Q: What does the starting design look like, and how does it sit?

A: The target is a Staphylococcus aureus cytosolic protein with multiple CBS domains, possibly just one domain of it.

Target: MVATIDRVGTVRIEKRNRNEIEHLTFNEIVNIIDGQVLGGNKGITKMVSKFAIGAMELKDILKYIGPKTLLIVGNREDVQIEALKRGTAILITGGFKPSNKVIDFANEHDLPVLSSSYDTFLVANIINKHFLIRKYEKIS

Starting minibinder: SEEEKEEELEKQFKELDELFKEAMKKMSKQMTNYVKYKMKNPKGFSKKEIKEYAKSQKKEFKKEMKEELKEFKEELKEKLRSQ

Predicted complex (target, then binder):
């Protein structure tokens, strides 16, 4: 996707401003973690630029949440709601199910709520690997 | 020329090394934060179990990333030399 081939077959790597590099869509992430979209379906074609594990105190999480971020969370509804209020899509691991309140809020704001039965570290490892692959494709 | 291809390969290897270093650094930081939080909120796991799980996951991630780096370098070498 990120490399071009000119008329003589030379591989060219297109450099982009680092701050403008898009990594994966939410839909792509759902596929690589064998997960489900539980809410915010209209937002799944948008790009994710970064992700963070939300296993921290809520006050510390505020540094990492925002647009184009996927926050990996467990069963803590207070974290789920706060992330969504700040425009942050969430990925719920461990097979936990969010409340209808969370899903309704996500649908209202078109913010993806994804789920996976995998645990947090397995999901984070898979996502980080695919971000690396995407970046490799852009330099190759 | 072969010299120009080798110079480009070395440059791309360097960029790839930097990407892998950044991935390792990011994951290591997130694992540290995870362990810190889980030690305060263990939910039925002992401190030993939390530490062992984190150590095992860090070791496995490092192994997988090193294997991916090796495979990417071989793929890139083959792609540039076959053109």

All structures and binding outcomes here are computed, not measured. The binder's two helices lie along a target helix. Binder M31, Y34, Y53 and Q57 gather around target F121, while binder L16, L19, F20, M65 and F72 cover the stretch from target L132 to I139.

Q: Binder F72, in the second helix, rests against target I133 and Y136, with a backbone hydrogen bond to Y136. What would you anticipate from F72->L?

A: Essentially no change in predicted binding, so the starting design remains the parent. Leucine keeps only the packing on Y136. Binder L19 replaces F20 against target L132, and binder E68 reaches I133, which may compensate.

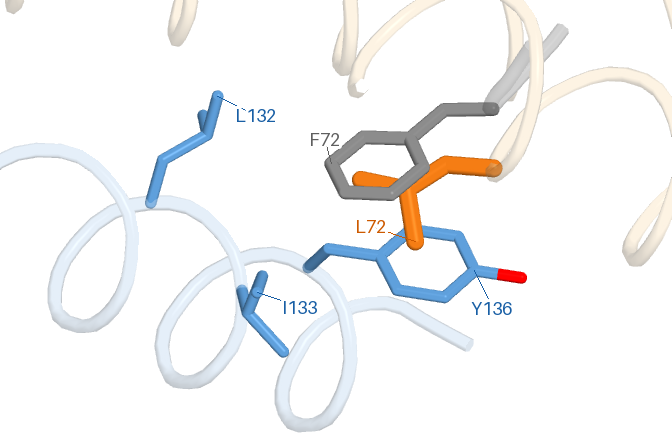
F72->L near target L132, I133 and Y136, with the old side chain gray, the new one orange and target residues blue. Dashes in these pictures mark polar contacts in a single prediction; the text follows the consensus of the predictions, so the two can differ.

Q: Binder A23, in the first helix, just grazes target N128. Would A23->K strengthen the grip?

A: No, the predicted grip is far weaker, and the mutation is dropped. The variant has no reliable pose. A long, charged side chain probably cannot fit where alanine sits.

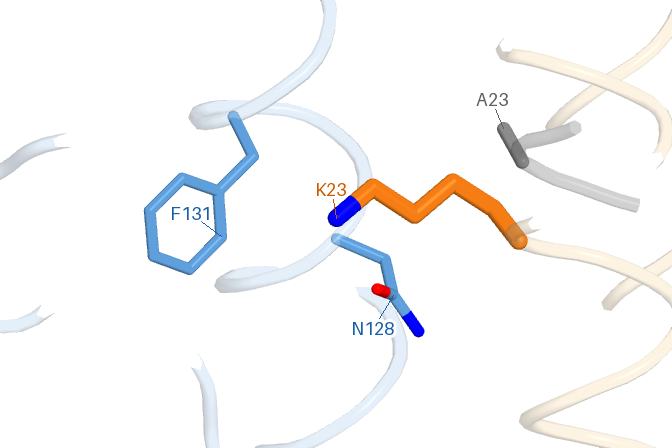
A23->K beside target N128 and F131.

Q: Binder Y34 lies against target A55 and F121. Say we make Y34->H: gain, loss or no real change?

A: A large predicted gain, and this variant becomes the parent. Histidine packs on target T120 and F121, and the pose shifts. Binder Q30 gains packing on target F51 and a hydrogen bond to N128, and binder V35 meets F121. Binder F20, M27 and F72 lose target L132, A124 and I133, respectively. The smaller ring may let the helix settle more favorably.

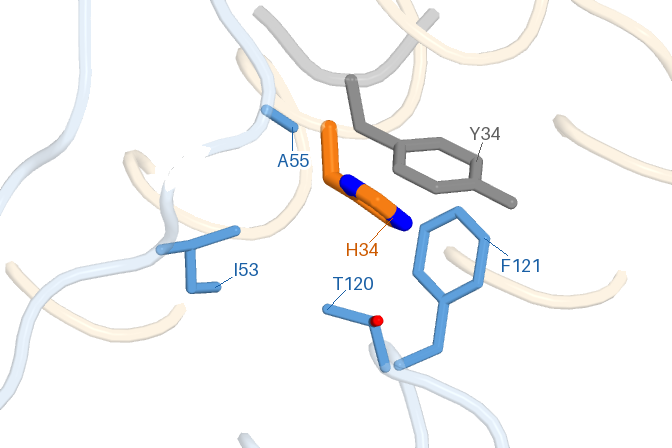
Y34->H among target I53, A55, T120 and F121.

Q: Binder Y53 hydrogen-bonds to target D119 and packs against both it and F121. Does Y53->Q improve or spoil binding?

A: It spoils predicted binding badly, so tyrosine stays. No dependable pose emerges. Glutamine can form hydrogen bonds, but it probably cannot replace a broad ring that also holds a hydroxyl out to D119.

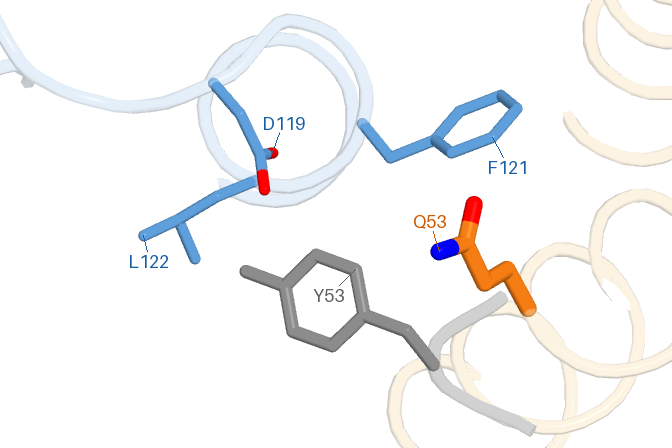
Y53->Q near target D119, F121 and L122.

Q: Binder V35 now touches target F121. Is binding diminished by V35->S?

A: Yes, sharply in the prediction, and valine is kept. The variant's placement is uncertain. Serine is smaller and polar, so it likely removes part of the hydrophobic enclosure around F121.

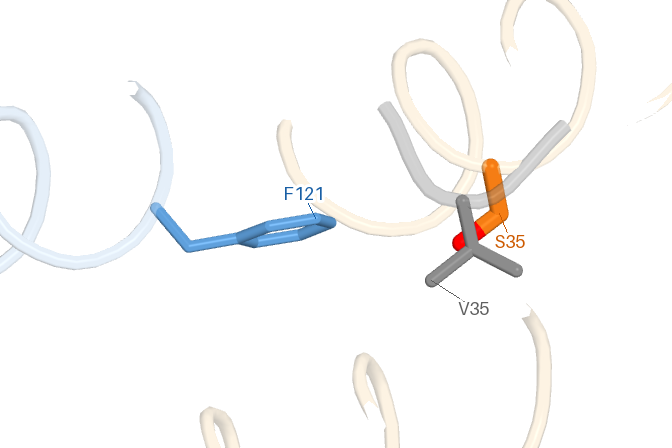
V35->S beside target F121.

Q: In the current parent, binder F72 contacts target Y136, E137 and S140. Is F72->L worse than this parent?

A: Yes, it is predicted to be far worse and is discarded. No convincing pose is found. The same mutation was tolerated earlier, so the shift that came with H34 may have made the ring's reach more important. A substitution's effect can depend on the rest of the design.

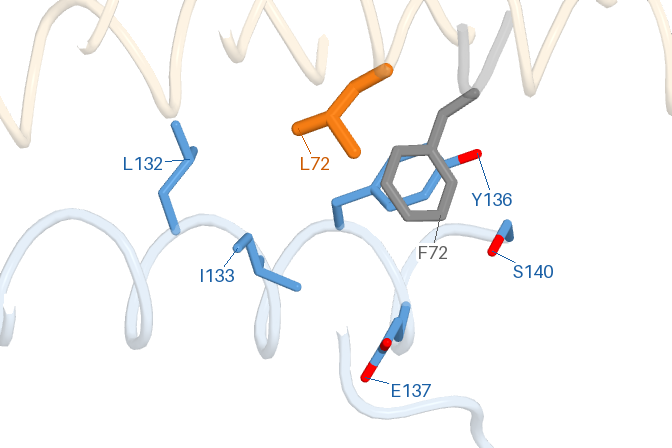
F72->L near target L132, I133, Y136, E137 and S140.

Q: Binder K38 also leans on target F121. What should we expect from K38->E?

A: Essentially no predicted change, and the parent stands. Glutamate still touches F121, though binder F72 loses target S140. The contact probably uses the side chain's carbon stem, making the charge at its tip unimportant.

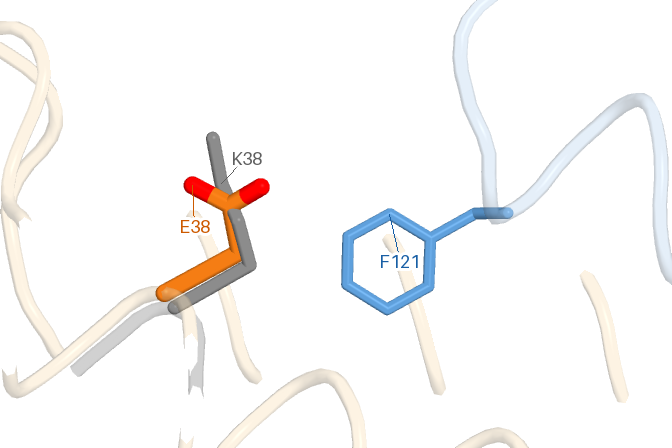
K38->E beside target F121.

Q: Binder K26 has no consistent contact with the target. Would K26->H tighten the hold?

A: No, the modelled hold weakens greatly, so lysine remains. The variant lacks a trustworthy pose, and the parent's contacts do not explain why.

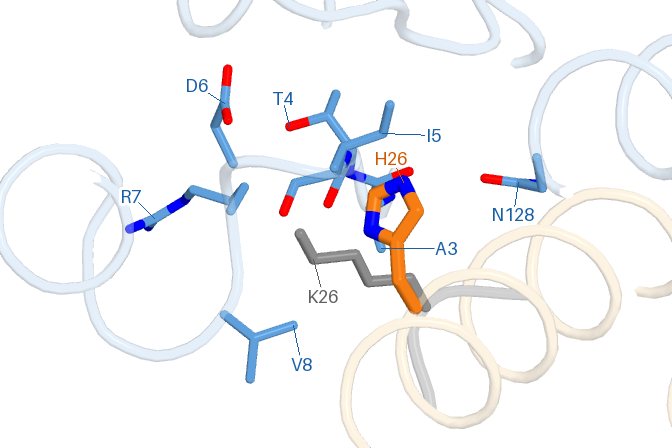
K26->H, overlaid on the parent's pose, near target A3 through V8 and N128.

Q: Binder L19 nestles against target K135, Y136 and I139. Is L19->F a gain, a loss or neither?

A: A large predicted loss, and it is not carried forward. The binder cannot be placed reliably. Phenylalanine is hydrophobic too, so the likely problem is the size and shape of its rigid ring.

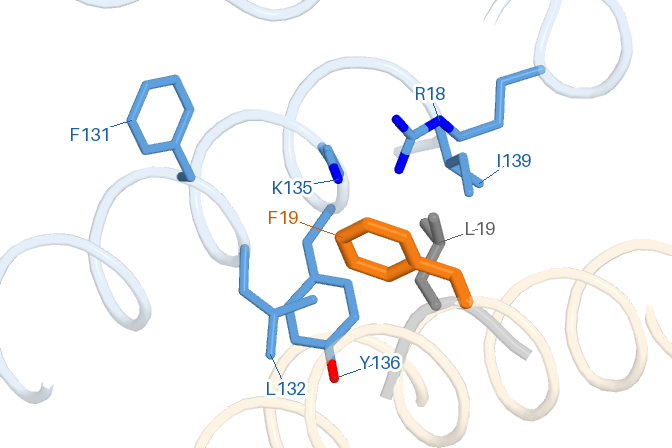
L19->F, overlaid on the parent's pose, near target R18, F131, L132, K135, Y136 and I139.

Q: Binder K79, late in the second helix, only brushes target S140. Does K79->F help or harm binding?

A: It does severe harm in the prediction, so the parent is unchanged. No pose is well supported. Such a faint contact explains little, though a hydrophobic ring may be ill suited to this polar edge.

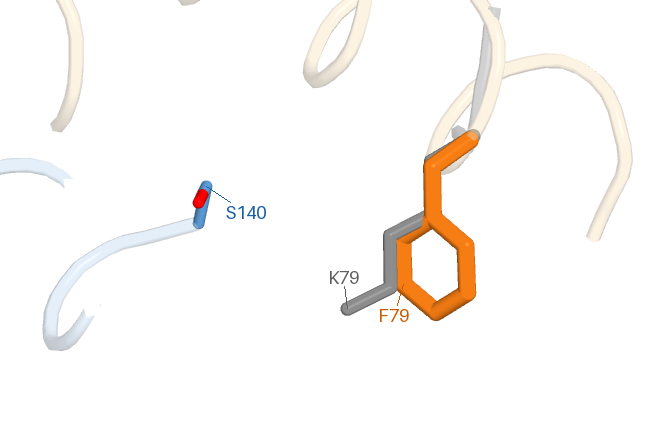
K79->F, overlaid on the parent's pose, near target S140.

Q: Binder Y37 rests on A55, in a target loop. Does Y37->W diminish binding?

A: No, predicted binding is enhanced, and this variant, with H34 and W37, becomes the parent. Tryptophan covers target A55, M56 and R76, and binder K26 now meets target F51. The larger ring probably spans these loops better, recovering neighbors that tyrosine touched in the starting pose.

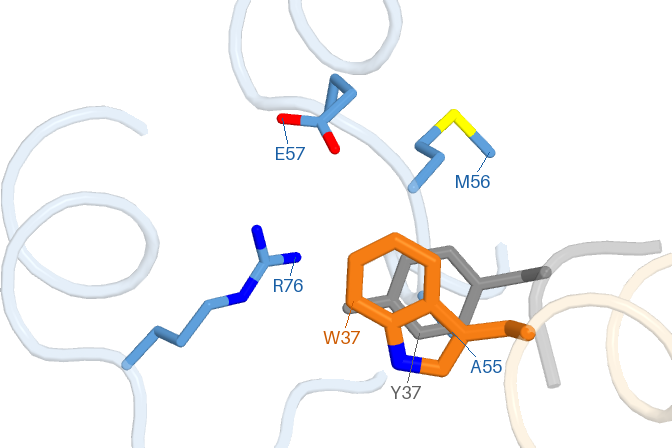
Y37->W near target A55, M56, E57 and R76.

Q: With binder K26 now against target F51, is K26->E worse than the parent?

A: Yes, far worse by prediction, and it is set aside. Again there is no reliable pose. Both histidine and glutamate give up lysine's length and dependable positive charge, so either property could matter.

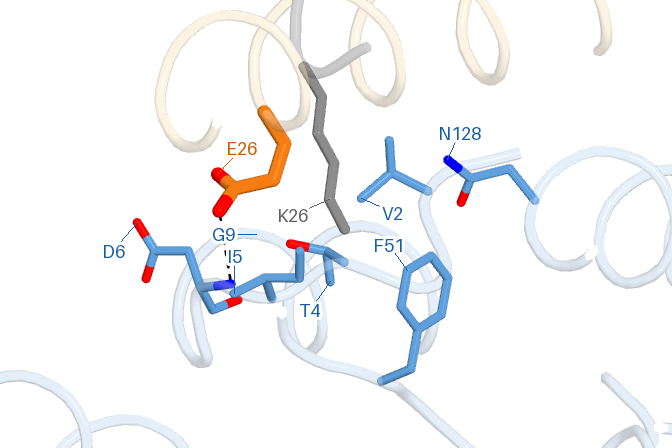
K26->E near target V2, T4, I5, D6, G9, F51 and N128.

Q: Binder L19 still contacts target K135, Y136 and I139. What would you anticipate from L19->D?

A: A steep predicted decline, so leucine stays. No credible pose results. Despite the nearby target lysine, a short, charged aspartate probably cannot replace hydrophobic packing. Together with the phenylalanine variant, this suggests that both shape and hydrophobicity count.

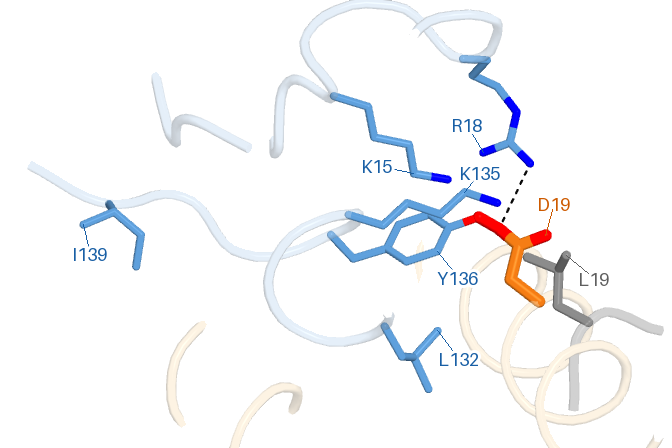
L19->D near target K15, R18, L132, K135, Y136 and I139.

Q: Binder Q57 packs on target F121, L122 and N125, with both side-chain and backbone hydrogen bonding to N125. Would Q57->R strengthen the grip?

A: No, the predicted grip weakens, and glutamine is retained. Arginine keeps F121, L122 and the backbone bond, but loses the packing and the other hydrogen bond with N125. Binder I50 also leaves F121, while binder M27 regains target A124. Glutamine's shorter amide likely pairs better with the asparagine.

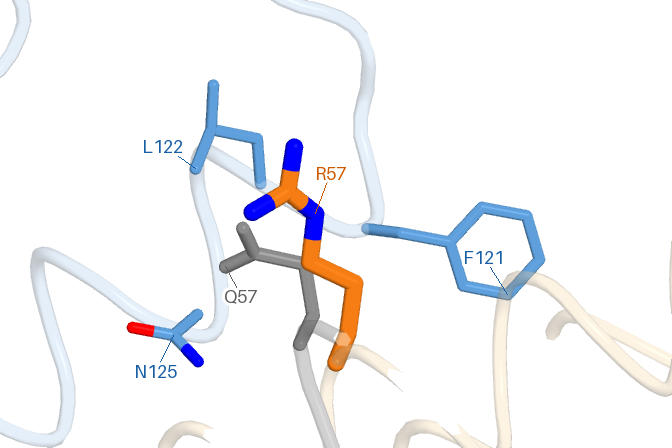
Q57->R near target F121, L122 and N125.

Q: Binder E68 forms a salt bridge with target R7. Gain, loss or no real change for E68->N?

A: A large loss in the prediction, so glutamate is kept. The pose becomes uncertain. Asparagine is shorter and neutral and cannot make that salt bridge, which is the likely cause.

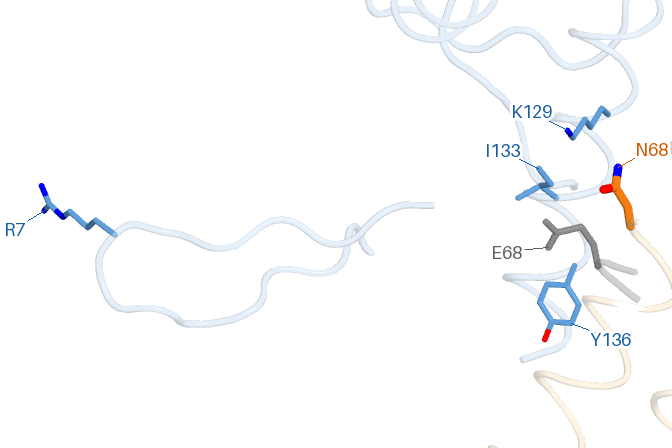
E68->N near target R7, K129, I133 and Y136.

Q: Binder L76 touches target S140. Does L76->I improve or spoil binding?

A: It is predicted to do neither, and the parent stays. Isoleucine keeps the S140 contact, suggesting that this edge accepts either branching pattern.

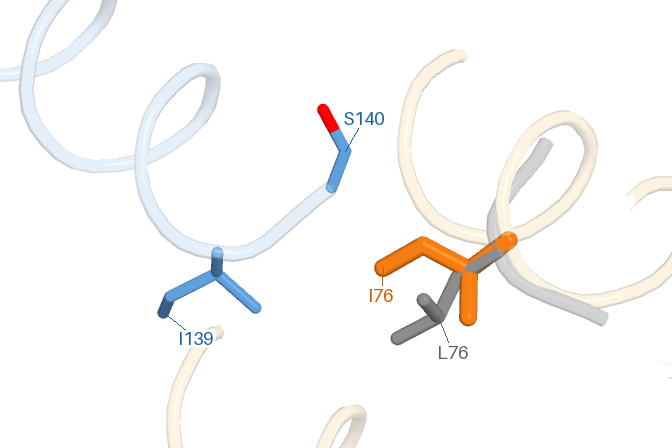
L76->I near target I139 and S140.

Q: Which design is best overall?

A: The one carrying Y34->H + Y37->W. It is predicted to bind far better than the start, with a confidently modelled interface.

Final binder: SEEEKEEELEKQFKELDELFKEAMKKMSKQMTNHVKWKMKNPKGFSKKEIKEYAKSQKKEFKKEMKEELKEFKEELKEKLRSQ

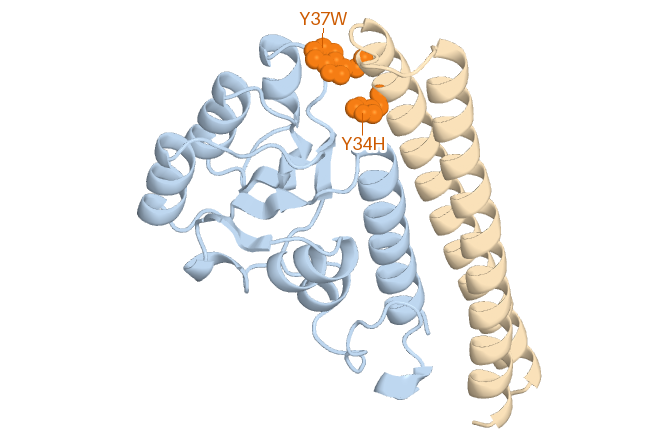
The final complex, with the target pale blue, the binder pale orange and side chains that differ from the start as orange spheres.

Q: What does this target want from a binder?

A: The predictions favor a close enclosure of target F121, including a compact ring at binder H34, a hydrophobic V35 and an aromatic Y53 that also bonds to target D119. Beside it, they favor the broad ring of binder W37 over target A55, M56 and R76.

Along the target helix, they favor binder Q57's amide against target N125, a small side chain at binder 23, and leucine at 19 against target K135, Y136 and I139. In the final pose, binder F72 needs its ring against target Y136, and binder E68 supplies an acid for target R7.

They disfavor lysine at binder 23, extra bulk or an acid at 19, serine at 35, glutamine at 53 and arginine at 57. Binder K26 and K79 are also best kept, although their contacts are modest. Binder positions 38 and 76 tolerate the substitutions tried, with no predicted gain.